# Fitting a minibinder to antibiotic biosynthesis monooxygenase

The binder covers a mostly helical surface of antibiotic biosynthesis monooxygenase, where nonpolar methionine, leucine and isoleucine side chains lie among charged and polar ones. The binder is itself helical and 94 residues long.

Target sequence: MFAQTPQPPYTAVIFTSILSRDTEGYMEAAKEMEHLAKIQDGYLGIESARDDLGITVSYWRDEDCAQRWKHVMEHEAVQQIGRQRWYQAYKVRIATVNRAY

Starting binder: SPEVDEVVRLTAEAALKVMKGFSDAELVVFLSSVKTAAQQDPDAKERFKEILENPDDKEAIELILKVLIEFFKKKGAPHLTESTKRALAKLRAQ

Predicted complex (target, then binder):
């Protein structure tokens, strides 16, 4: 399902991840965190897909809103990597969407 | 915000004592919810601070969950509202 975003510009947070072997509870947590993203200030939408590599792109009114959400996601990802649970590795990128067709 | 971070830290400290039957997923969502509410709602933040002065950790966490329920209702977030209600019921069943 495509996110319904306004006319650019806006900010994207791109979270890519590789899951570890221990993924107990991950799907439940991911679902709940998506609901939490929807109520964050500046939330515009979210799209995600996963095969071996998982990609979640969330869209935000501006970079400040995006950074606040990035910190929430990054904080939890670092915790789980340190416990050798859910994530083997991840990357977060913040980008400006200048055009959308 | 140092003040929001302190609320989350104190909440985590209490939660670890009384939410032992909760999964990592449930604790992550709970603490993320507290951070969200404290960041967005000054009234909720002040209520969390007052509640966390309570020496009874279980009662403190129950009250925090009730504040979250009201916050999510106000935000129009029925899924989070119901998930938080389930967490409260689970804690009370311990």
């Amino acid at each position: 399902m495509f996110a319904q975003t306004p006319q650019p510009p806006y900010t994207a947070v791109i979270f890519t991840s590789i899951l570890s072997r221990d993924t107990e509870g991950y799907m439940e947590a991911a679902k709940e965190m998506e609901h939490l993203a929807k109520i964050q200030d500046g939330y515009l939408g979210i799209e995600s897909a996963r095969d071996d590599l998982g990609i979640t792109v969330s869209y935000w009114r501006d970079e400040d809103c995006a950074q606040r959400w990035k910190h929430v996601m990054e904080h939890e990802a670092v915790q789980q990597i340190g416990r050798q649970r859910w994530y083997q590795a991840y990357k977060v990128r913040i980008a400006t969407v200048n055009r959308a067709y | 915000s140092p003040e929001v971070d302190e609320v989350v830290r104190l909440t985590a400290e209490a939660a670890l004592k009384v939410m032992k039957g909760f999964s990592d997923a449930e604790l992550v969502v709970f603490l993320s919810s507290v951070k969200t509410a404290a960041q967005q709602d000054p009234d909720a933040k002040e209520r969390f601070k007052e509640i966390l002065e309570n020496p009874d950790d279980k009662e403190a966490i129950e009250l925090i969950l009730k504040v979250l329920i009201e916050f999510f209702k106000k935000k129009g977030a029925p899924h989070l509202t119901e998930s938080t209600k389930r967490a409260l019921a689970k804690l009370r069943a311990q």

At the start, the binder's helix 2 runs along this surface, with its D24 forming salt bridges to target R83 and R85, while helices 4 and 5 lie against target L36 and I39. Each variant makes one or two replacements in the parent, the best design so far. All structures and binding effects described here are predicted by computation, and none is measured.

## Variant 1

Q: Binder H79, in helix 5, hydrogen-bonds to target E32 and rests against both E32 and H35. What does H79->Q do?

A: The calculation has no real preference, so the parent stays. Glutamine keeps the contact with target H35 but loses E32, and binder L80 loses target I39. The histidine's hydrogen bond appears dispensable.

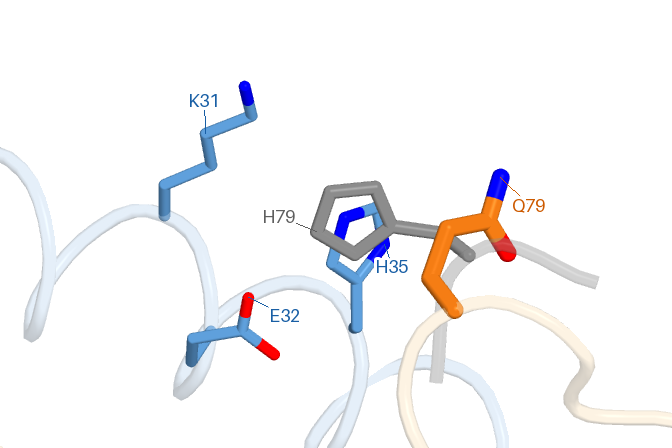
H79->Q beside target K31, E32 and H35, with the old side chain gray, the new one orange and target residues blue. In every panel, a dashed line is a polar contact in that particular model; the text counts only contacts that most of the models share.

## Variant 2

Q: Binder V28, in helix 2, just grazes target M33. How does V28->E fare?

A: It is strongly disfavored by the calculation and is dropped. The binder can no longer be placed reliably, so its new contacts are unknown. One possibility is that a longer, charged side chain cannot fit here without shedding water at a high cost.

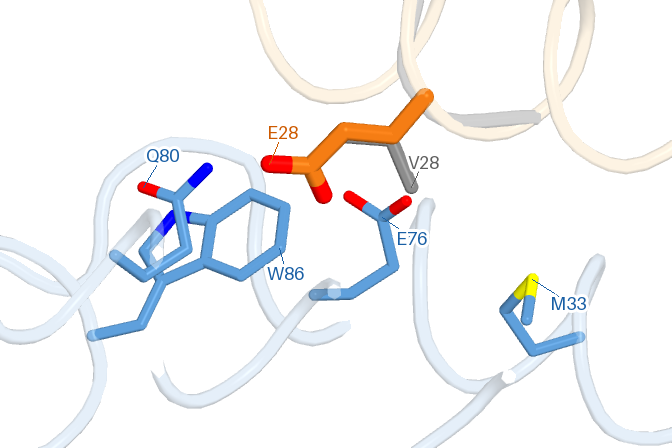
V28->E laid onto the parent's pose, with target M33, E76, Q80 and W86.

## Variant 3

Q: Binder Q40, in helix 2, hydrogen-bonds to the backbone of target I39, and binder S83, in helix 5, to target E32. What follows from Q40->W with S83->T?

A: The calculation favors the pair, and this variant becomes the parent. Tryptophan hydrogen-bonds to target Q40 and lies against D41 and R68, while threonine keeps the bond to target E32 and adds packing there. Both larger side chains plausibly cover more surface, but this variant cannot divide the credit.

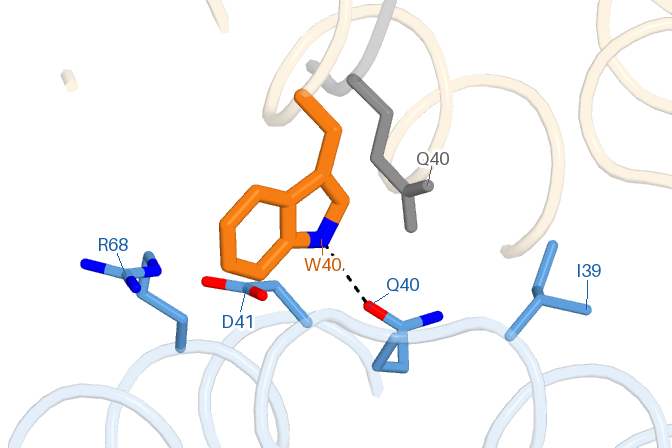
Q40->W with target I39, Q40, D41 and R68.

## Variant 4

Q: In binder helix 5, H79 contacts target E32 and H35, and L80 nestles against target H35, L36 and I39. What happens with H79->E and L80->A?

A: Together they are heavily disfavored, and neither is kept. Glutamate touches only target H35, and alanine makes no lasting contact. Removing leucine probably uncovers a nonpolar patch, though an acid near target E32 could also contribute.

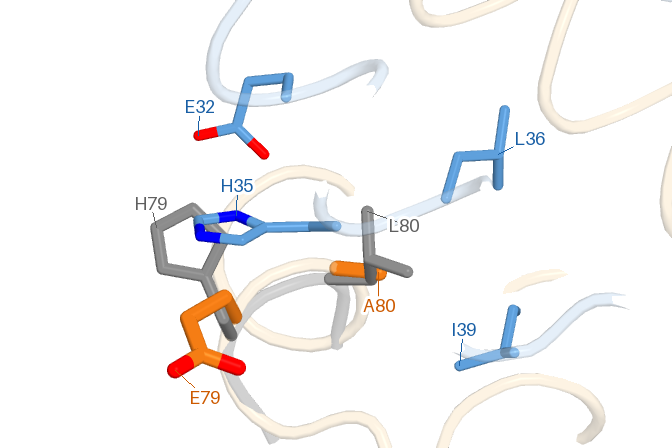
H79->E and L80->A with target E32, H35, L36 and I39.

## Variant 5

Q: Binder D5, in helix 1, touches target H75 and shares a backbone hydrogen bond with it. Binder E26, in helix 2, brushes target E28. What comes of D5->L with E26->Y?

A: This pair is disfavored by the calculation, so the parent stands. Leucine only skims target H75, and tyrosine finds no steady partner. Two charged residues that suit water seem to have been traded for greasier ones with little to bury themselves against.

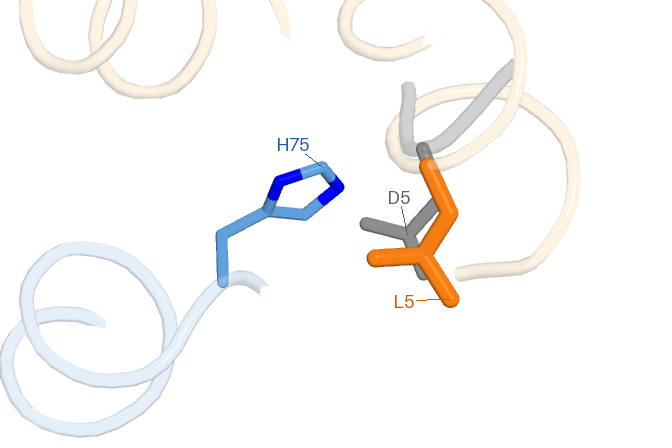
D5->L with target H75.

## Variant 6

Q: Binder W40 hydrogen-bonds to target Q40 and leans on D41 and R68. What does the reversal W40->Q do?

A: It comes out about level, and the parent keeps tryptophan. Glutamine regains its bond to the backbone of target I39, which may make up for the lost packing. Since this variant differs from the start only by S83->T, the threonine may account for some of the gain in variant 3.

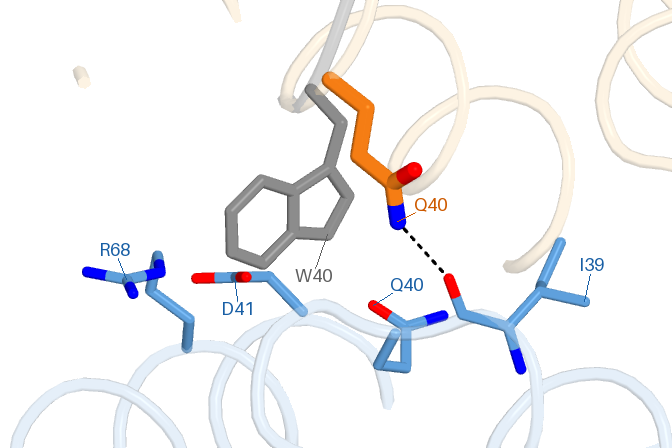
W40->Q with target I39, Q40, D41 and R68.

## Variant 7

Q: Binder V8, in helix 1, sits against target H75, while binder H79 meets target E32 and H35. How do V8->T and H79->T compare with the parent?

A: They are neither favored nor disfavored, and are not carried forward. Binder T8 still meets target H75, probably because threonine is shaped like valine. Binder T79 keeps target H35 but loses E32, again suggesting that this hydrogen bond is optional.

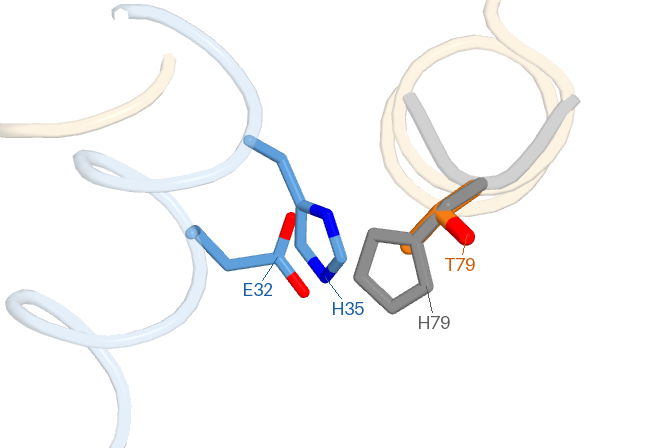
H79->T with target E32 and H35.

## Variant 8

Q: Binder D5 lies against target H75, and binder K75, in helix 4, lightly touches target I39. What is the effect of D5->E with K75->T?

A: The calculation disfavors them by a wide margin, and both are discarded. The longer acid comes close to target E76, where like charges may repel. Threonine still grazes target I39, but its branched side chain suits a helix less well than lysine does. Either replacement could be responsible.

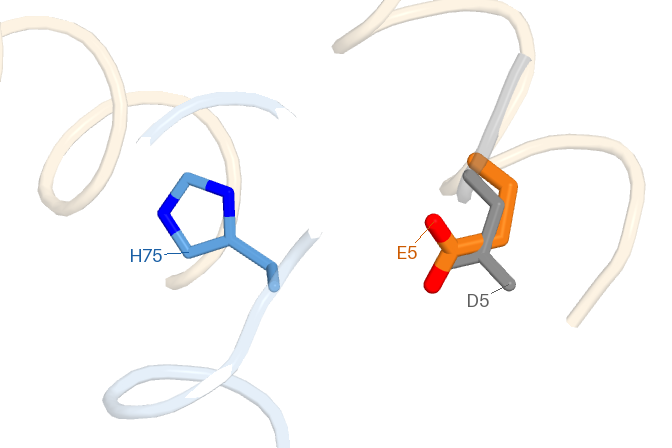
D5->E with target H75.

## Variant 9

Q: D5->N removes the charge from the binder residue beside target H75 while keeping its size. How does it fare?

A: The calculation is essentially indifferent, leaving the parent in place. Asparagine makes only faint contact with target H75, and binder T36 gains packing against target Q40. Neither the charge at binder position 5 nor its close contact seems essential.

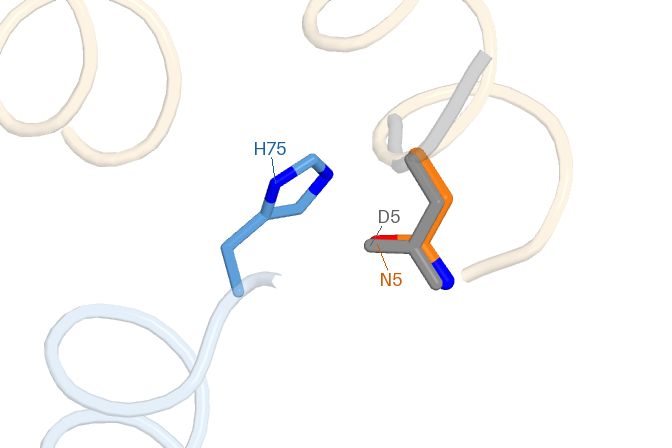
D5->N with target H75.

## Variant 10

Q: Binder F72, in helix 4, and L80 both cover target L36 and I39, with the leucine also reaching H35. What do F72->N and L80->D bring?

A: The variant is sharply disfavored and is set aside. No dependable arrangement of the complex emerges. An amide and an acid are poor partners for leucine and isoleucine, so the likely cause is the loss of a hydrophobic cluster, perhaps with damage to the binder's own fold.

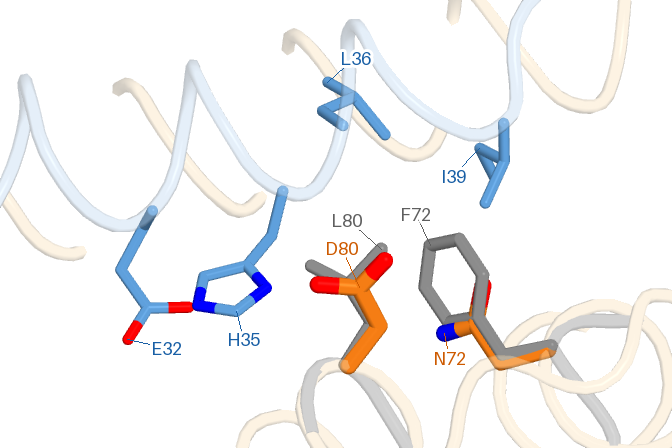
L80->D and F72->N laid onto the parent's pose, with target E32, H35, L36 and I39.

## Variant 11

Q: In binder helix 2, S32 touches target M33, and W40 meets target Q40, D41 and R68. What about S32->A with W40->Q?

A: The result is roughly a tie, and the parent is retained. Alanine touches target M33 and E76, while glutamine returns to the backbone of target I39. As W40->Q alone is neutral, binder position 32 appears to manage without its hydroxyl.

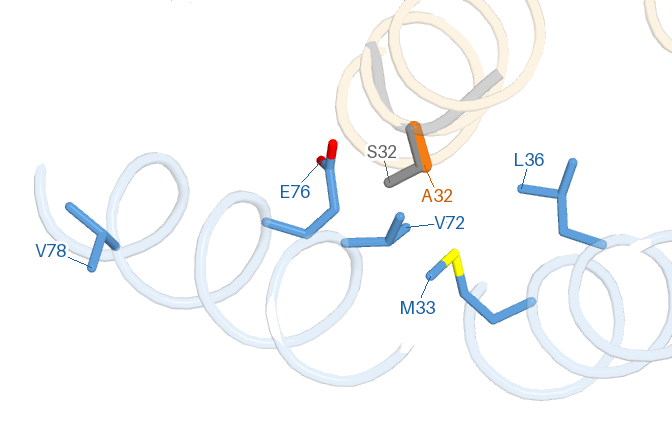
S32->A with target M33, L36, V72, E76 and V78.

## Variant 12

Q: Binder K35, in helix 2, lies along target H71, V72 and H75 and hydrogen-bonds to the backbone of H71. What does K35->L do?

A: It is favored by the calculation and gives the new parent. Leucine meets the same target residues without the hydrogen bond, and binder D5 shifts from target H75 to a bond with H71. Lysine may have served mainly through its hydrocarbon stem, and leucine offers similar packing with no charge to bury.

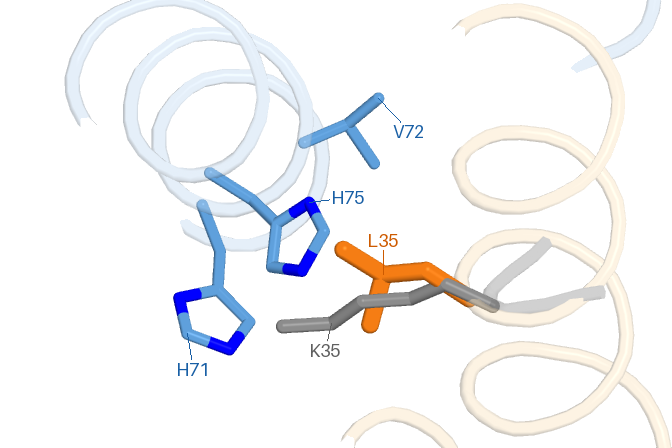
K35->L with target H71, V72 and H75.

## Variant 13

Q: Binder W40 now contacts target Q40, D41, C65 and R68, and binder H79 still meets target E32 and H35. Where do W40->Q and H79->E lead?

A: The calculation sees little difference, so neither is adopted. Glutamine hydrogen-bonds to target Q40, and glutamate rests on target H35. That H79->E is tolerated here points to L80->A as the likelier cause of the loss in variant 4.

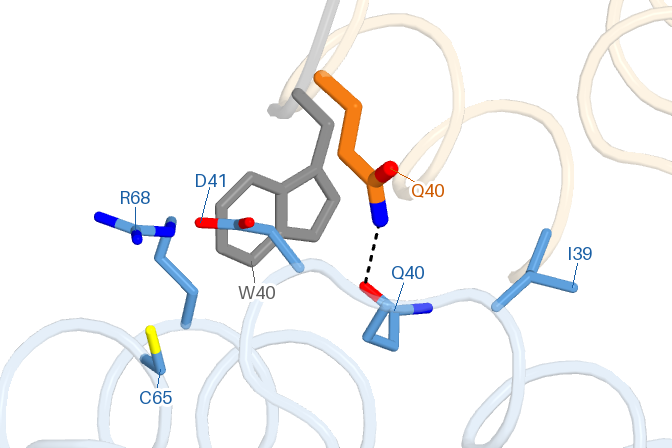
W40->Q with target I39, Q40, D41, C65 and R68.

## Variant 14

Q: Binder D5 hydrogen-bonds to target H71, while binder W40 bonds to target Q40 and covers D41, C65 and R68. How do D5->Y and W40->N fare?

A: They are disfavored, and the parent remains. Tyrosine bonds to and lies against target H71, but binder L35 loses its own contact there. Asparagine keeps only the bond to target Q40. The tyrosine ring may displace a useful leucine contact, or asparagine may be too short for its site.

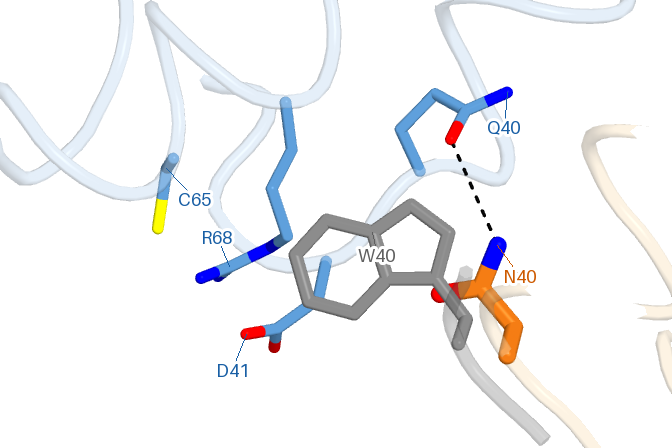
W40->N with target Q40, D41, C65 and R68.

## Variant 15

Q: Binder T36, in helix 2, touches target L36 and Q40 and hydrogen-bonds to the latter. Binder E59, in helix 4, has no lasting target contact. What results from T36->S with E59->K?

A: The calculation favors this pair, and both are carried forward. Serine touches only target L36, and lysine stays out of contact. Binder W40 trades its bond to target Q40 for one to the backbone of D41 and reaches W69, while binder Q39 gains target H71. The smaller serine may let its neighbors settle closer, although the charge reversal could also matter.

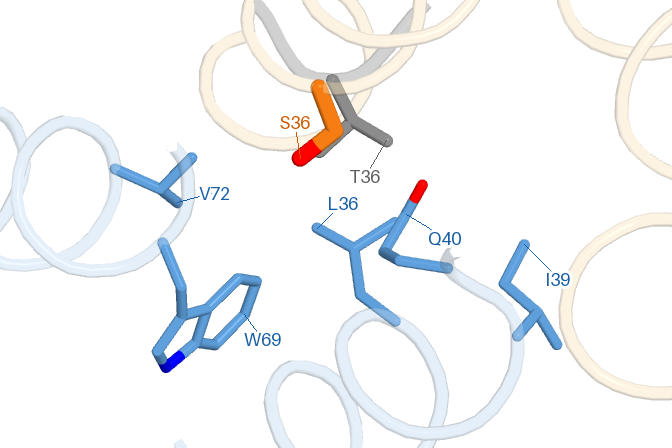
T36->S with target L36, I39, Q40, W69 and V72.

## Variant 16

Q: Binder S32 sits against target M33, and binder A77, in a loop, against target I39. What happens with S32->Q and A77->Y?

A: The combination is strongly disfavored and is not kept. The binder adopts a different pose, with glutamine at target Q40 and tyrosine at target E32 and H35. Probably one or both side chains are too bulky for the parent's arrangement.

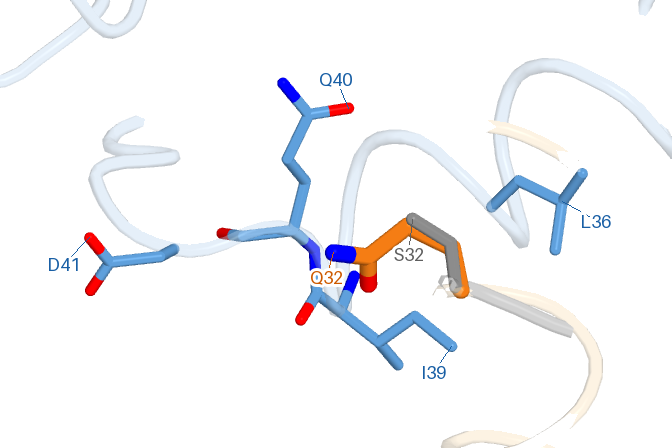
S32->Q with the parent laid onto the new pose, beside target L36, I39, Q40 and D41.

## Variant 17

Q: Binder W40 spans target Q40, D41, W60, R68 and W69, while binder K75 touches target I39 and hydrogen-bonds to its backbone. What do W40->R and K75->V do?

A: The calculation disfavors them, and the parent is unchanged. Arginine bonds to the backbone of target I39 but lacks the ring's packing, and valine touches that isoleucine without a hydrogen bond. Binder Q39 also loses target H71. Any of these losses could explain the result.

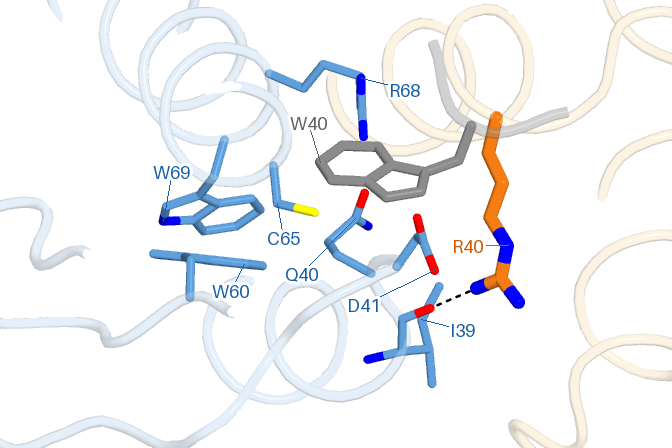
W40->R with target I39, Q40, D41, W60, C65, R68 and W69.

## What the target wants

The best design is variant 15, which carries K35->L, T36->S, Q40->W, E59->K and S83->T. It is strongly favored over the start, and its interface is predicted with confidence.

Final binder: SPEVDEVVRLTAEAALKVMKGFSDAELVVFLSSVLSAAQWDPDAKERFKEILENPDDKKAIELILKVLIEFFKKKGAPHLTETTKRALAKLRAQ

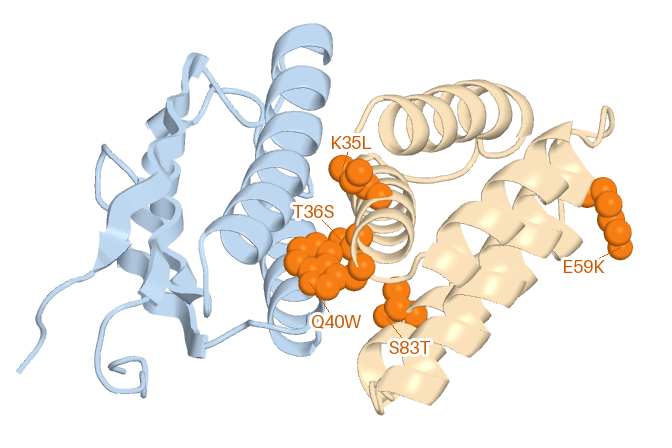
The final complex, with the target pale blue, the binder pale orange and side chains that differ from the start as orange spheres.

The predictions favor nonpolar cover in two places. Binder F72 and L80 supply large hydrophobic side chains over target L36 and I39. Binder L35 lies against target H71, V72 and H75, and is the only replacement favored when made alone. Binder D24 retains its salt bridges to target R83 and R85, though no variant tests them.

Along binder helix 2, the predictions favor valine over glutamate at position 28 and accept serine or alanine at 32. Serine at 36 is favored together with lysine at 59. Tryptophan at 40 makes broad contact in the final model, although glutamine does about as well in earlier parents. Binder position 79 accepts several polar side chains, and position 5 takes aspartate or asparagine.

On the evidence of paired replacements, the predictions argue against shrinking binder L80, making F72 and L80 polar, adding bulk at S32 and A77, shortening K75, or bringing an acid close to target E76.